Substitutions in an antibody Fv against a COG4315 family predicted lipoprotein from Cytophagales

Target, COG4315 family predicted lipoprotein (possibly one domain of it): MGKTLYGFKNDKFNKNNYTNQNAAHDAVWPIYETDQIVVPSTLDKNNFGSITLFGKKQLTYKGWPLYYFDQDGNTRGANKGISFPRAGVWPVVNKDIAAAPQ
Starting antibody Fv, heavy and light variable domains: VH: EVKLVESGGGLVKPGGSLKLSCAASGFSVDNYPMSWVRQTADKRLEWVASILFANLEYYSGSVKGRFTISRDIARNILYLQMSSLRSEDTAMYYCARQTLRGPWFDYWGQGTLVTVSA VL: DVVVTQTPLSLPVSLGDQASISCRSSQSVLASNGYNYFEWYLQKPGQSPKLLIYKISNRASGVPDRFSGSGSGTDFTLKISRVEAEDLGVYYCFQQGSDTDTFGGGTKLEIK

The structures here are computed, and every verdict on binding comes from a score of the predicted interface, not from a measurement.

1. What happens with H:phenylalanine 53 to methionine, L:serine 32 to aspartate and L:aspartate 99 to glutamine, all in one variant? H: marks the heavy chain and L: the light, each numbered straight along its sequence. H:Phe53, in CDR-H2, packs against target Phe8, Tyr18, His25, Pro85, Val89 and Trp90. L:Ser32 in CDR-L1 has no lasting contact, and L:Asp99 in CDR-L3 only grazes target Arg86.
Result: a large predicted loss, so the starting design remains the working design. None of the three new residues is placed with confidence. Methionine is greasy but has no aromatic ring, which may cost contact in the pocket around H:Phe53, though the three substitutions can't be separated.

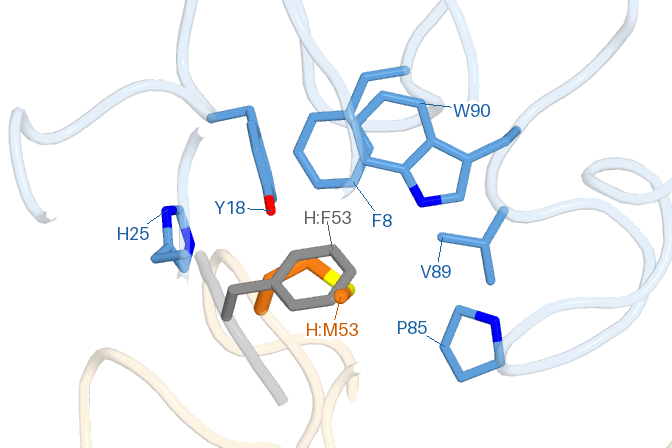
H:phenylalanine 53 to methionine, with the old side chain in gray, the new one in orange and target Phe8, Tyr18, His25, Pro85, Val89 and Trp90 in blue. The close-ups each come from a single predicted structure, whose polar contacts are dashed; the text follows the consensus of the predictions, so the two can differ.

2. How does the design respond to a single substitution in CDR-L3, L:glutamine 96 to lysine? The glutamine side chain hydrogen-bonds to the backbone of target Pro85.
Result: a predicted gain, and L:Lys96 is carried forward in the working design. Lysine keeps the bond to the Pro85 backbone, even though its positive charge now sits close to that of target Arg86. Elsewhere, the L:Ser32 side chain picks up hydrogen bonds to the backbones of target Lys80 and Ser83. Those added bonds may outweigh the awkward pairing of charges.

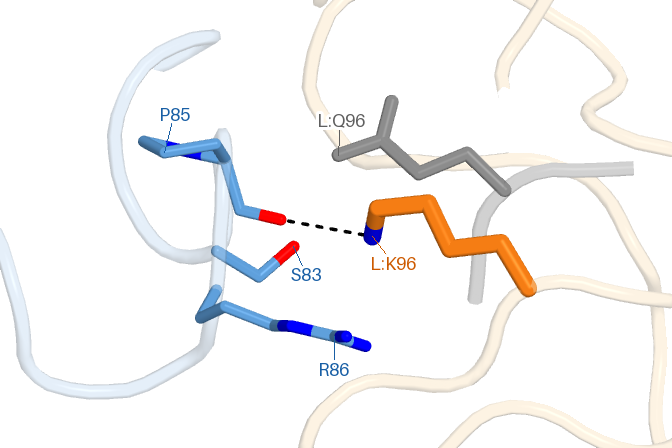
L:glutamine 96 to lysine, shown with target Ser83, Pro85 and Arg86.

3. Does a negative charge suit CDR-H1, where the substitution is H:asparagine 31 to aspartate? The asparagine makes no lasting contact with the target in the working design.
Result: it brings a predicted loss, and H:Asn31 stays. The aspartate merely brushes target Asn22. Further away, the backbones of L:Gly97 and L:Thr100 let go of target Arg86, while L:Ser32 gains a bond to the backbone of target Ile82. The two lost bonds at Arg86 are a possible reason.

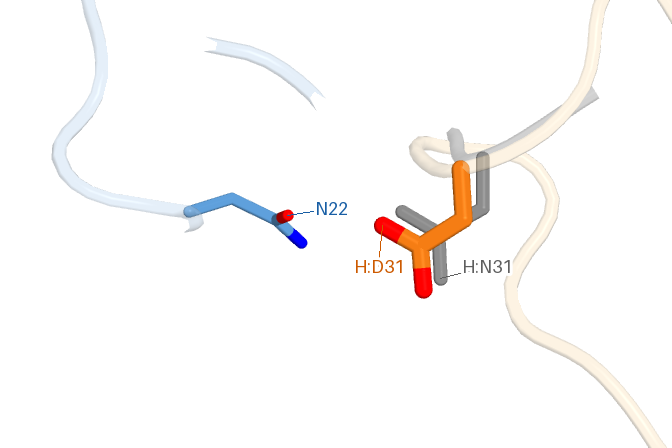
H:asparagine 31 to aspartate, shown with target Asn22.

4. What do L:asparagine 33 to glycine and L:serine 98 to lysine do together? L:Asn33, in CDR-L1, is well connected: it packs on target Phe69, Gln71 and Phe84, hydrogen-bonds to Gln71 through both side chain and backbone, and pairs backbone to backbone with Lys80. L:Ser98, in CDR-L3, pairs backbone to backbone with target Ala87.
Result: the pair earns a predicted gain, and both substitutions join the working design. L:Gly33 has only light contact with target Asn79, Lys80 and Ile82, while L:Lys98 packs on Ala87. In the heavy chain, H:Asp30 and H:Asn31 now hydrogen-bond to target Asn20, but H:Phe53 gives up Phe8, Pro85 and Val89. Lysine's longer side chain may help by reaching over Ala87; which substitution matters more is unknown.

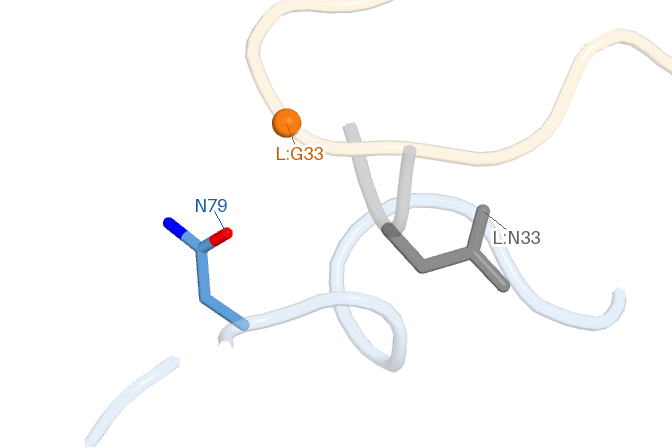
L:asparagine 33 to glycine with target Asn79, the old binder laid onto the new pose.

5. Can the light chain do without a ring at one position and a charge at another, through L:tyrosine 37 to valine and L:aspartate 101 to asparagine? L:Tyr37 in CDR-L1 packs on target Ser83 and Phe84, and L:Asp101 in CDR-L3 forms a salt bridge with target Arg86.
Result: the predicted loss is large, and neither substitution is kept. Neither new residue is placed with confidence. Asparagine is uncharged and cannot form the salt bridge, a likely part of the loss, but valine's share is not isolated.

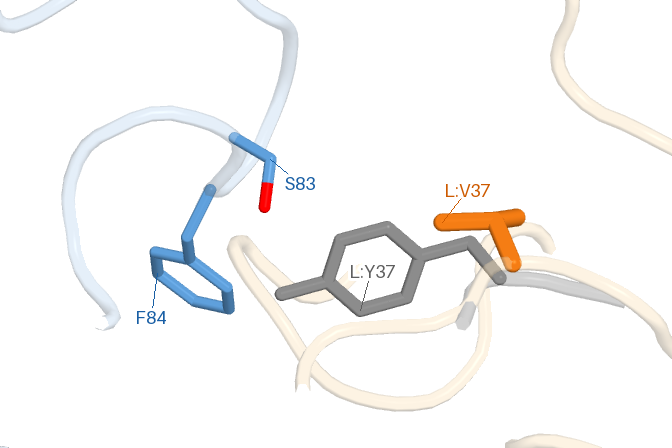
L:tyrosine 37 to valine with target Ser83 and Phe84, the variant laid onto the earlier design's pose.

6. What follows from L:alanine 31 to aspartate alone? This small CDR-L1 residue just grazes target Ser83.
Result: the working design stands, because this variant shows a large predicted loss. The aspartate finds no lasting contact. In the heavy chain, H:Phe53 regains target Phe8, Pro85 and Trp90, but H:Asp30 loses its bond to Asn20, H:Asn31 leaves His25 and H:Leu100 leaves Ala24. The contacts at position 31 itself do not explain so large an effect.

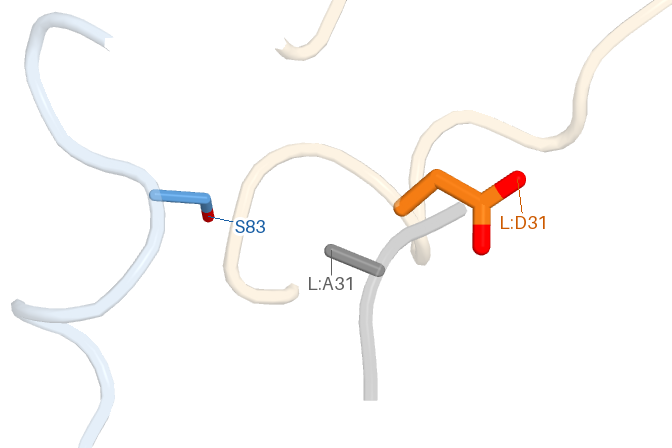
L:alanine 31 to aspartate, shown with target Ser83.

7. How do three heavy-chain substitutions fare together: H:leucine 52 to tyrosine, H:leucine 100 to isoleucine and H:proline 103 to leucine? H:Leu52 in CDR-H2 packs on target Pro85. In CDR-H3, H:Leu100 packs on target Ala24 and Val28, and H:Pro103 on Pro85.
Result: a predicted gain, with all three carried forward. H:Tyr52 packs on Pro85 and Arg86 and hydrogen-bonds to Arg86. H:Leu103 covers both Phe84 and Pro85, while H:Ile100 touches Ala24, Val28 and Phe84 only lightly. H:Asp30 and H:Asn31 switch their hydrogen bonds from target Asn20 to Asn22. Tyrosine offers both a ring and a polar group, which may suit a proline beside an arginine, but the credit belongs to the trio.

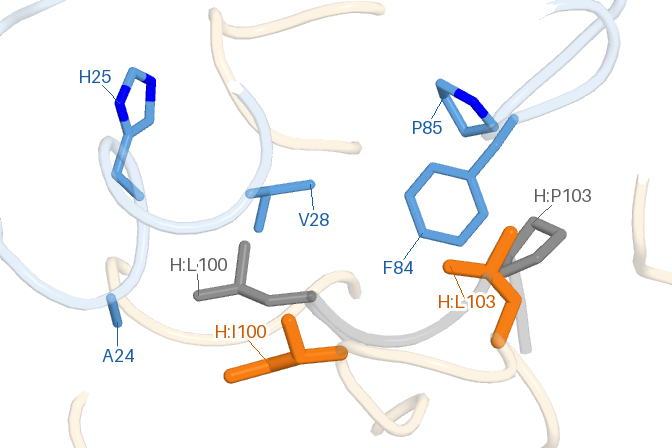
H:leucine 100 to isoleucine and H:proline 103 to leucine, shown with target Ala24, His25, Val28, Phe84 and Pro85.

8. What if CDR-L1 takes L:alanine 31 to aspartate, L:tyrosine 35 to leucine and L:tyrosine 37 to phenylalanine? In the working design L:Tyr35 hydrogen-bonds to target Ser83 through its backbone, and the other two have no lasting contact.
Result: here the predicted loss is large, and the working design is unchanged. Yet L:Leu35 packs on target Gln71, Lys80 and Phe84, and L:Phe37 packs on Phe84; L:Asp31 still touches nothing lasting. H:Asp30 and H:Asn31 lose their bonds to Asn22. The added greasy packing does not explain the loss.

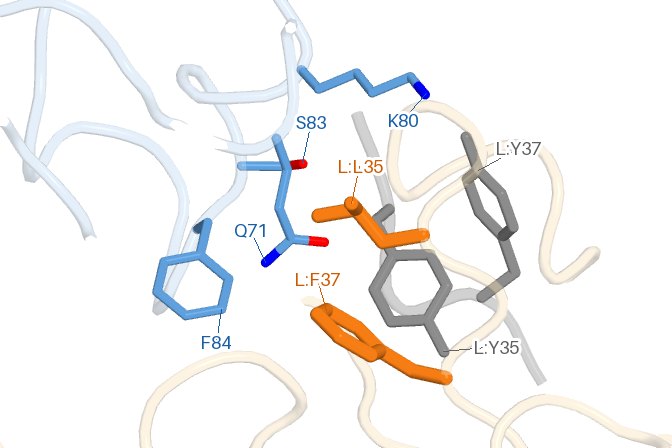
L:tyrosine 35 to leucine and L:tyrosine 37 to phenylalanine, shown with target Gln71, Lys80, Ser83 and Phe84.

9. And if L:alanine 31 to aspartate and L:tyrosine 35 to leucine are joined instead by H:tryptophan 104 to glutamate, in CDR-H3? H:Trp104 and L:Ala31 have no lasting contact, and L:Tyr35 makes its backbone bond to target Ser83.
Result: no real predicted change, so the working design is kept as it is. H:Glu104 remains free of the target, L:Asp31 brushes Ser83, and L:Leu35 packs on Lys80 and Phe84. As L:Asp31 and L:Leu35 are tolerated here, suspicion in variant 8 falls on L:Phe37, although H:Glu104 could be masking a cost.

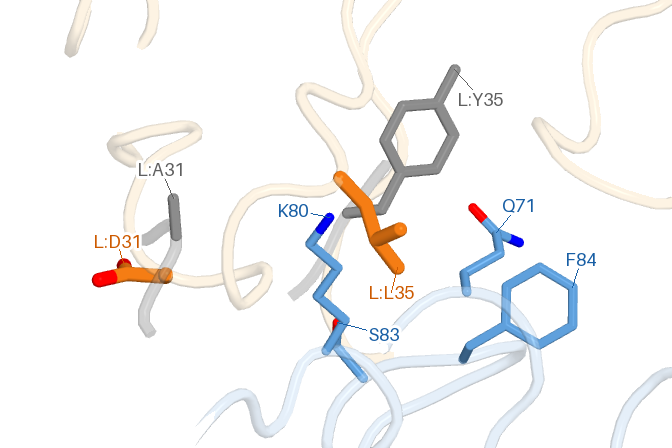
L:tyrosine 35 to leucine and L:alanine 31 to aspartate, shown with target Gln71, Lys80, Ser83 and Phe84.

10. Is there room for larger side chains, with H:isoleucine 100 to tyrosine and L:glycine 34 to glutamine? H:Ile100 lightly touches target Ala24, Val28 and Phe84; L:Gly34 in CDR-L1 lightly touches Lys80 and Ser83.
Result: the model returns a large predicted loss, and both old residues stay. H:Tyr100 packs on Ala24, His25 and Val28 and hydrogen-bonds to Asn22, whereas L:Gln34 only grazes Ser83. H:Asp30 and H:Asn31 lose their own bonds to Asn22. The bulkier tyrosine may be displacing them, but glutamine's part is unresolved.

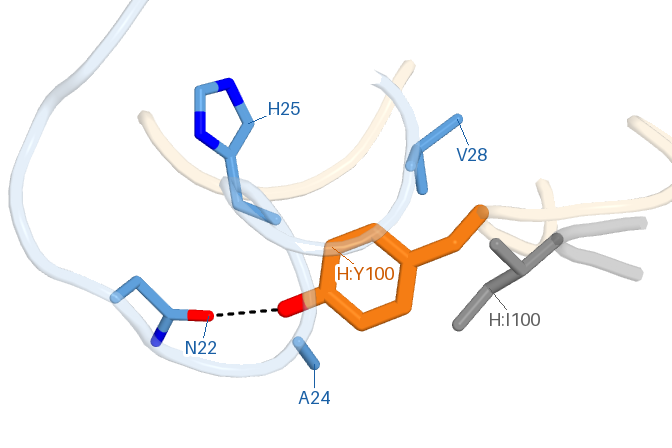
H:isoleucine 100 to tyrosine, shown with target Asn22, Ala24, His25 and Val28.

11. What becomes of CDR-H2 with H:tyrosine 52 to aspartate and H:phenylalanine 53 to asparagine, alongside L:serine 32 to histidine? H:Tyr52 packs on target Pro85 and Arg86 and hydrogen-bonds to Arg86. H:Phe53 packs on Ala24, His25 and Val28, and L:Ser32 grazes Asn79 and Ile82.
Result: a large predicted loss leaves the working design in place. H:Asp52 barely meets Pro85, H:Asn53 keeps only His25, and L:His32 grazes Ser83. Two aromatic rings have given way to small polar groups, which probably costs greasy contact.

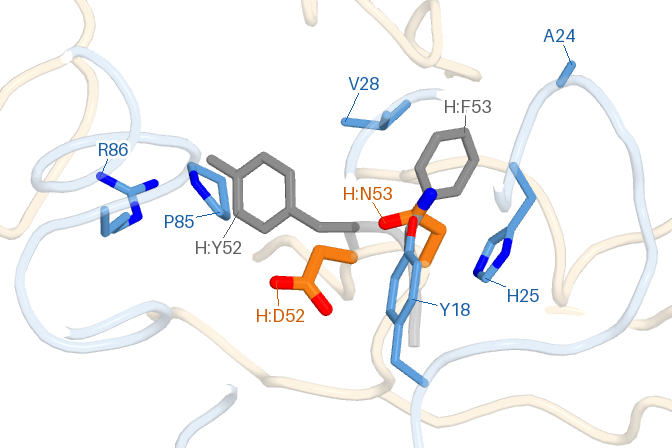
H:phenylalanine 53 to asparagine and H:tyrosine 52 to aspartate, shown with target Tyr18, Ala24, His25, Val28, Pro85 and Arg86.

12. How do H:aspartate 30 to tyrosine, H:serine 50 to leucine and L:aspartate 99 to glutamate combine? H:Asp30 in CDR-H1 hydrogen-bonds to target Asn22, while H:Ser50 in CDR-H2 and L:Asp99 both graze Arg86.
Result: together they give a large predicted loss, and none is kept. H:Tyr30 packs on Asn20 instead, H:Leu50 still grazes Arg86, and L:Glu99 gains a backbone bond to Arg86. H:Asn31 loses its bond to Asn22 and H:Tyr52 its bond to Arg86. These missing polar links may account for some of the loss.

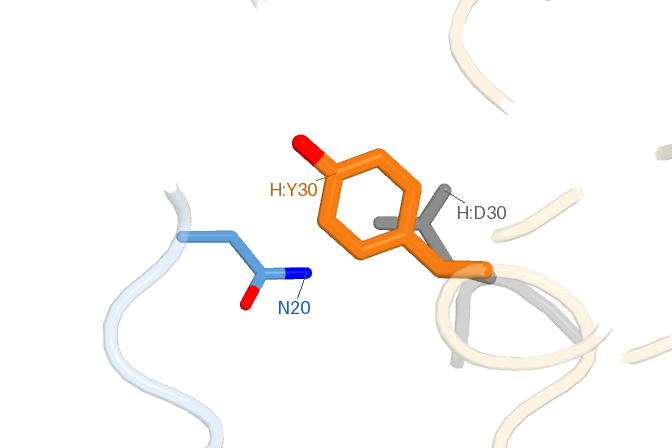
H:aspartate 30 to tyrosine with target Asn20, the old binder laid onto the new pose.

13. Do close relatives serve as well, in H:leucine 103 to isoleucine and L:lysine 96 to arginine, with L:aspartate 99 to valine added? H:Leu103 packs on target Phe84 and Pro85, L:Lys96 sits near the like-charged Arg86, and L:Asp99 grazes Arg86.
Result: the working design holds, as this variant has a large predicted loss. H:Ile103 keeps the same two contacts, L:Arg96 grazes Pro85, and L:Val99 gains a backbone bond to Arg86. Again H:Asp30 and H:Asn31 leave Asn22 as hydrogen-bond partner. The direct contacts do not single out a culprit.

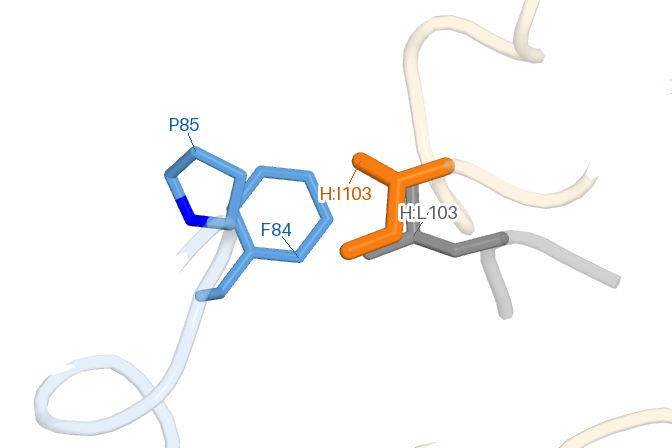
H:leucine 103 to isoleucine, shown with target Phe84 and Pro85.

14. What does trimming do, through H:tyrosine 58 to serine and L:lysine 98 to serine? H:Tyr58 in CDR-H2 packs on target Arg86, and L:Lys98 packs on Ala87.
Result: both larger residues are retained, since the predicted loss is large. H:Ser58 hydrogen-bonds to Arg86, and L:Ser98 returns to backbone pairing with Ala87. Serine is too small to replace the packing of either side chain, a plausible reason, though the two effects are not separated.

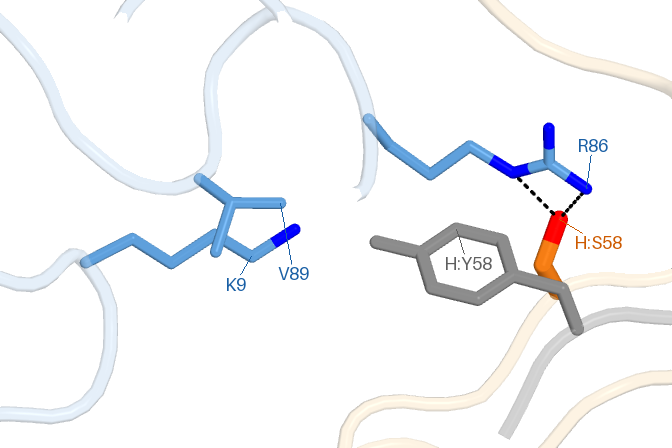
H:tyrosine 58 to serine, shown with target Lys9, Arg86 and Val89.

15. Finally, what of H:phenylalanine 53 to tyrosine with H:leucine 56 to valine, both in CDR-H2? H:Phe53 packs on target Ala24, His25 and Val28, and H:Leu56 on Phe8.
Result: a predicted loss, and neither is adopted. H:Tyr53 moves to a different set of neighbors, packing on Phe8, Tyr18, Trp29, Pro85, Val89 and Trp90 and hydrogen-bonding to Trp29. H:Val56 packs on Phe8, Lys9 and Val89. More contacts do not bring a better prediction here, and the contacts do not say why.

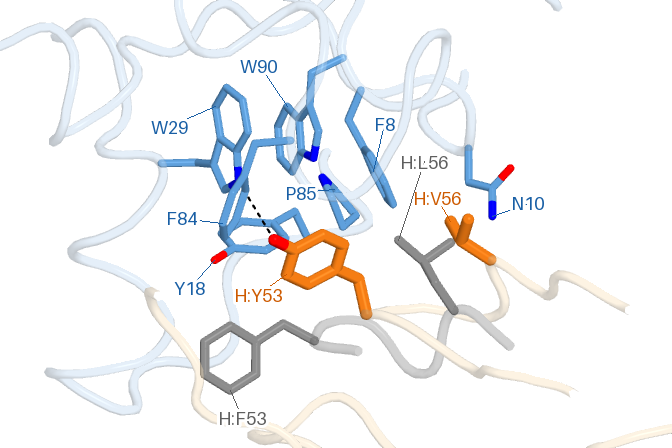
H:phenylalanine 53 to tyrosine and H:leucine 56 to valine, shown with target Phe8, Asn10, Tyr18, Trp29, Phe84, Pro85 and Trp90.

The best design is the one reached at variant 7, a large predicted gain over the start. It carries H:Tyr52, H:Ile100, H:Leu103, L:Gly33, L:Lys96 and L:Lys98.

Final design, heavy and light variable domains: VH: EVKLVESGGGLVKPGGSLKLSCAASGFSVDNYPMSWVRQTADKRLEWVASIYFANLEYYSGSVKGRFTISRDIARNILYLQMSSLRSEDTAMYYCARQTIRGLWFDYWGQGTLVTVSA VL: DVVVTQTPLSLPVSLGDQASISCRSSQSVLASGGYNYFEWYLQKPGQSPKLLIYKISNRASGVPDRFSGSGSGTDFTLKISRVEAEDLGVYYCFQKGKDTDTFGGGTKLEIK

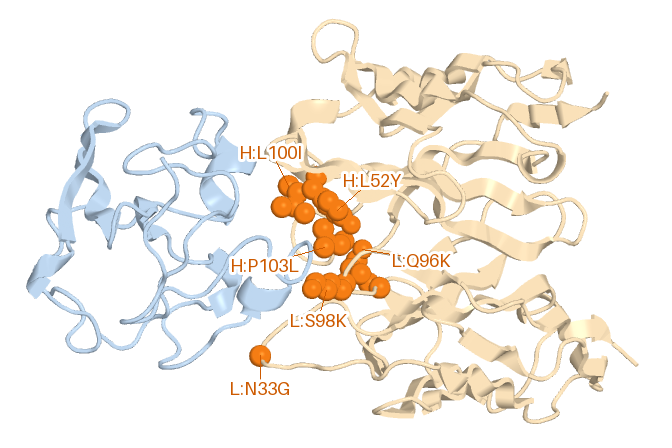
The whole final complex, target in pale blue and binder in pale orange, with the side chains that differ from the start as orange spheres.

What does this target want from a binder? The predictions favor a greasy, partly aromatic heavy-chain surface over target Phe84, Pro85 and the Ala24, His25 and Val28 helix. Phenylalanine is the best residue seen at H:53; methionine, asparagine and tyrosine all come with losses, each in company. Tyrosine at H:52 and leucine at H:103 belong to a winning trio, and H:Tyr58 adds packing on Arg86.

Around Arg86, the predictions favor keeping the acid at L:101, which forms a salt bridge. Lysine at L:96 helps on its own despite its like charge, and lysine at L:98 helps alongside L:Gly33. H:Arg101 pairs with target Asp70 but is never varied, so its importance is untested.

At the edge, H:Asp30 and H:Asn31 bond to target Asn22 in the final model, and several losing variants disturb those bonds; that is a pattern, not a proven cause. Aspartate at H:31 is unfavorable by itself. Tyrosine at L:37 looks worth keeping, as valine and phenylalanine both appear in large losses. Aspartate at L:31 is costly alone in an earlier design yet tolerated later in company, so its effect depends on context.

The things to avoid, on these predictions, are small polar residues in place of the CDR-H2 aromatics, extra bulk at H:100 and L:34, and the assumption that more contacts mean stronger binding.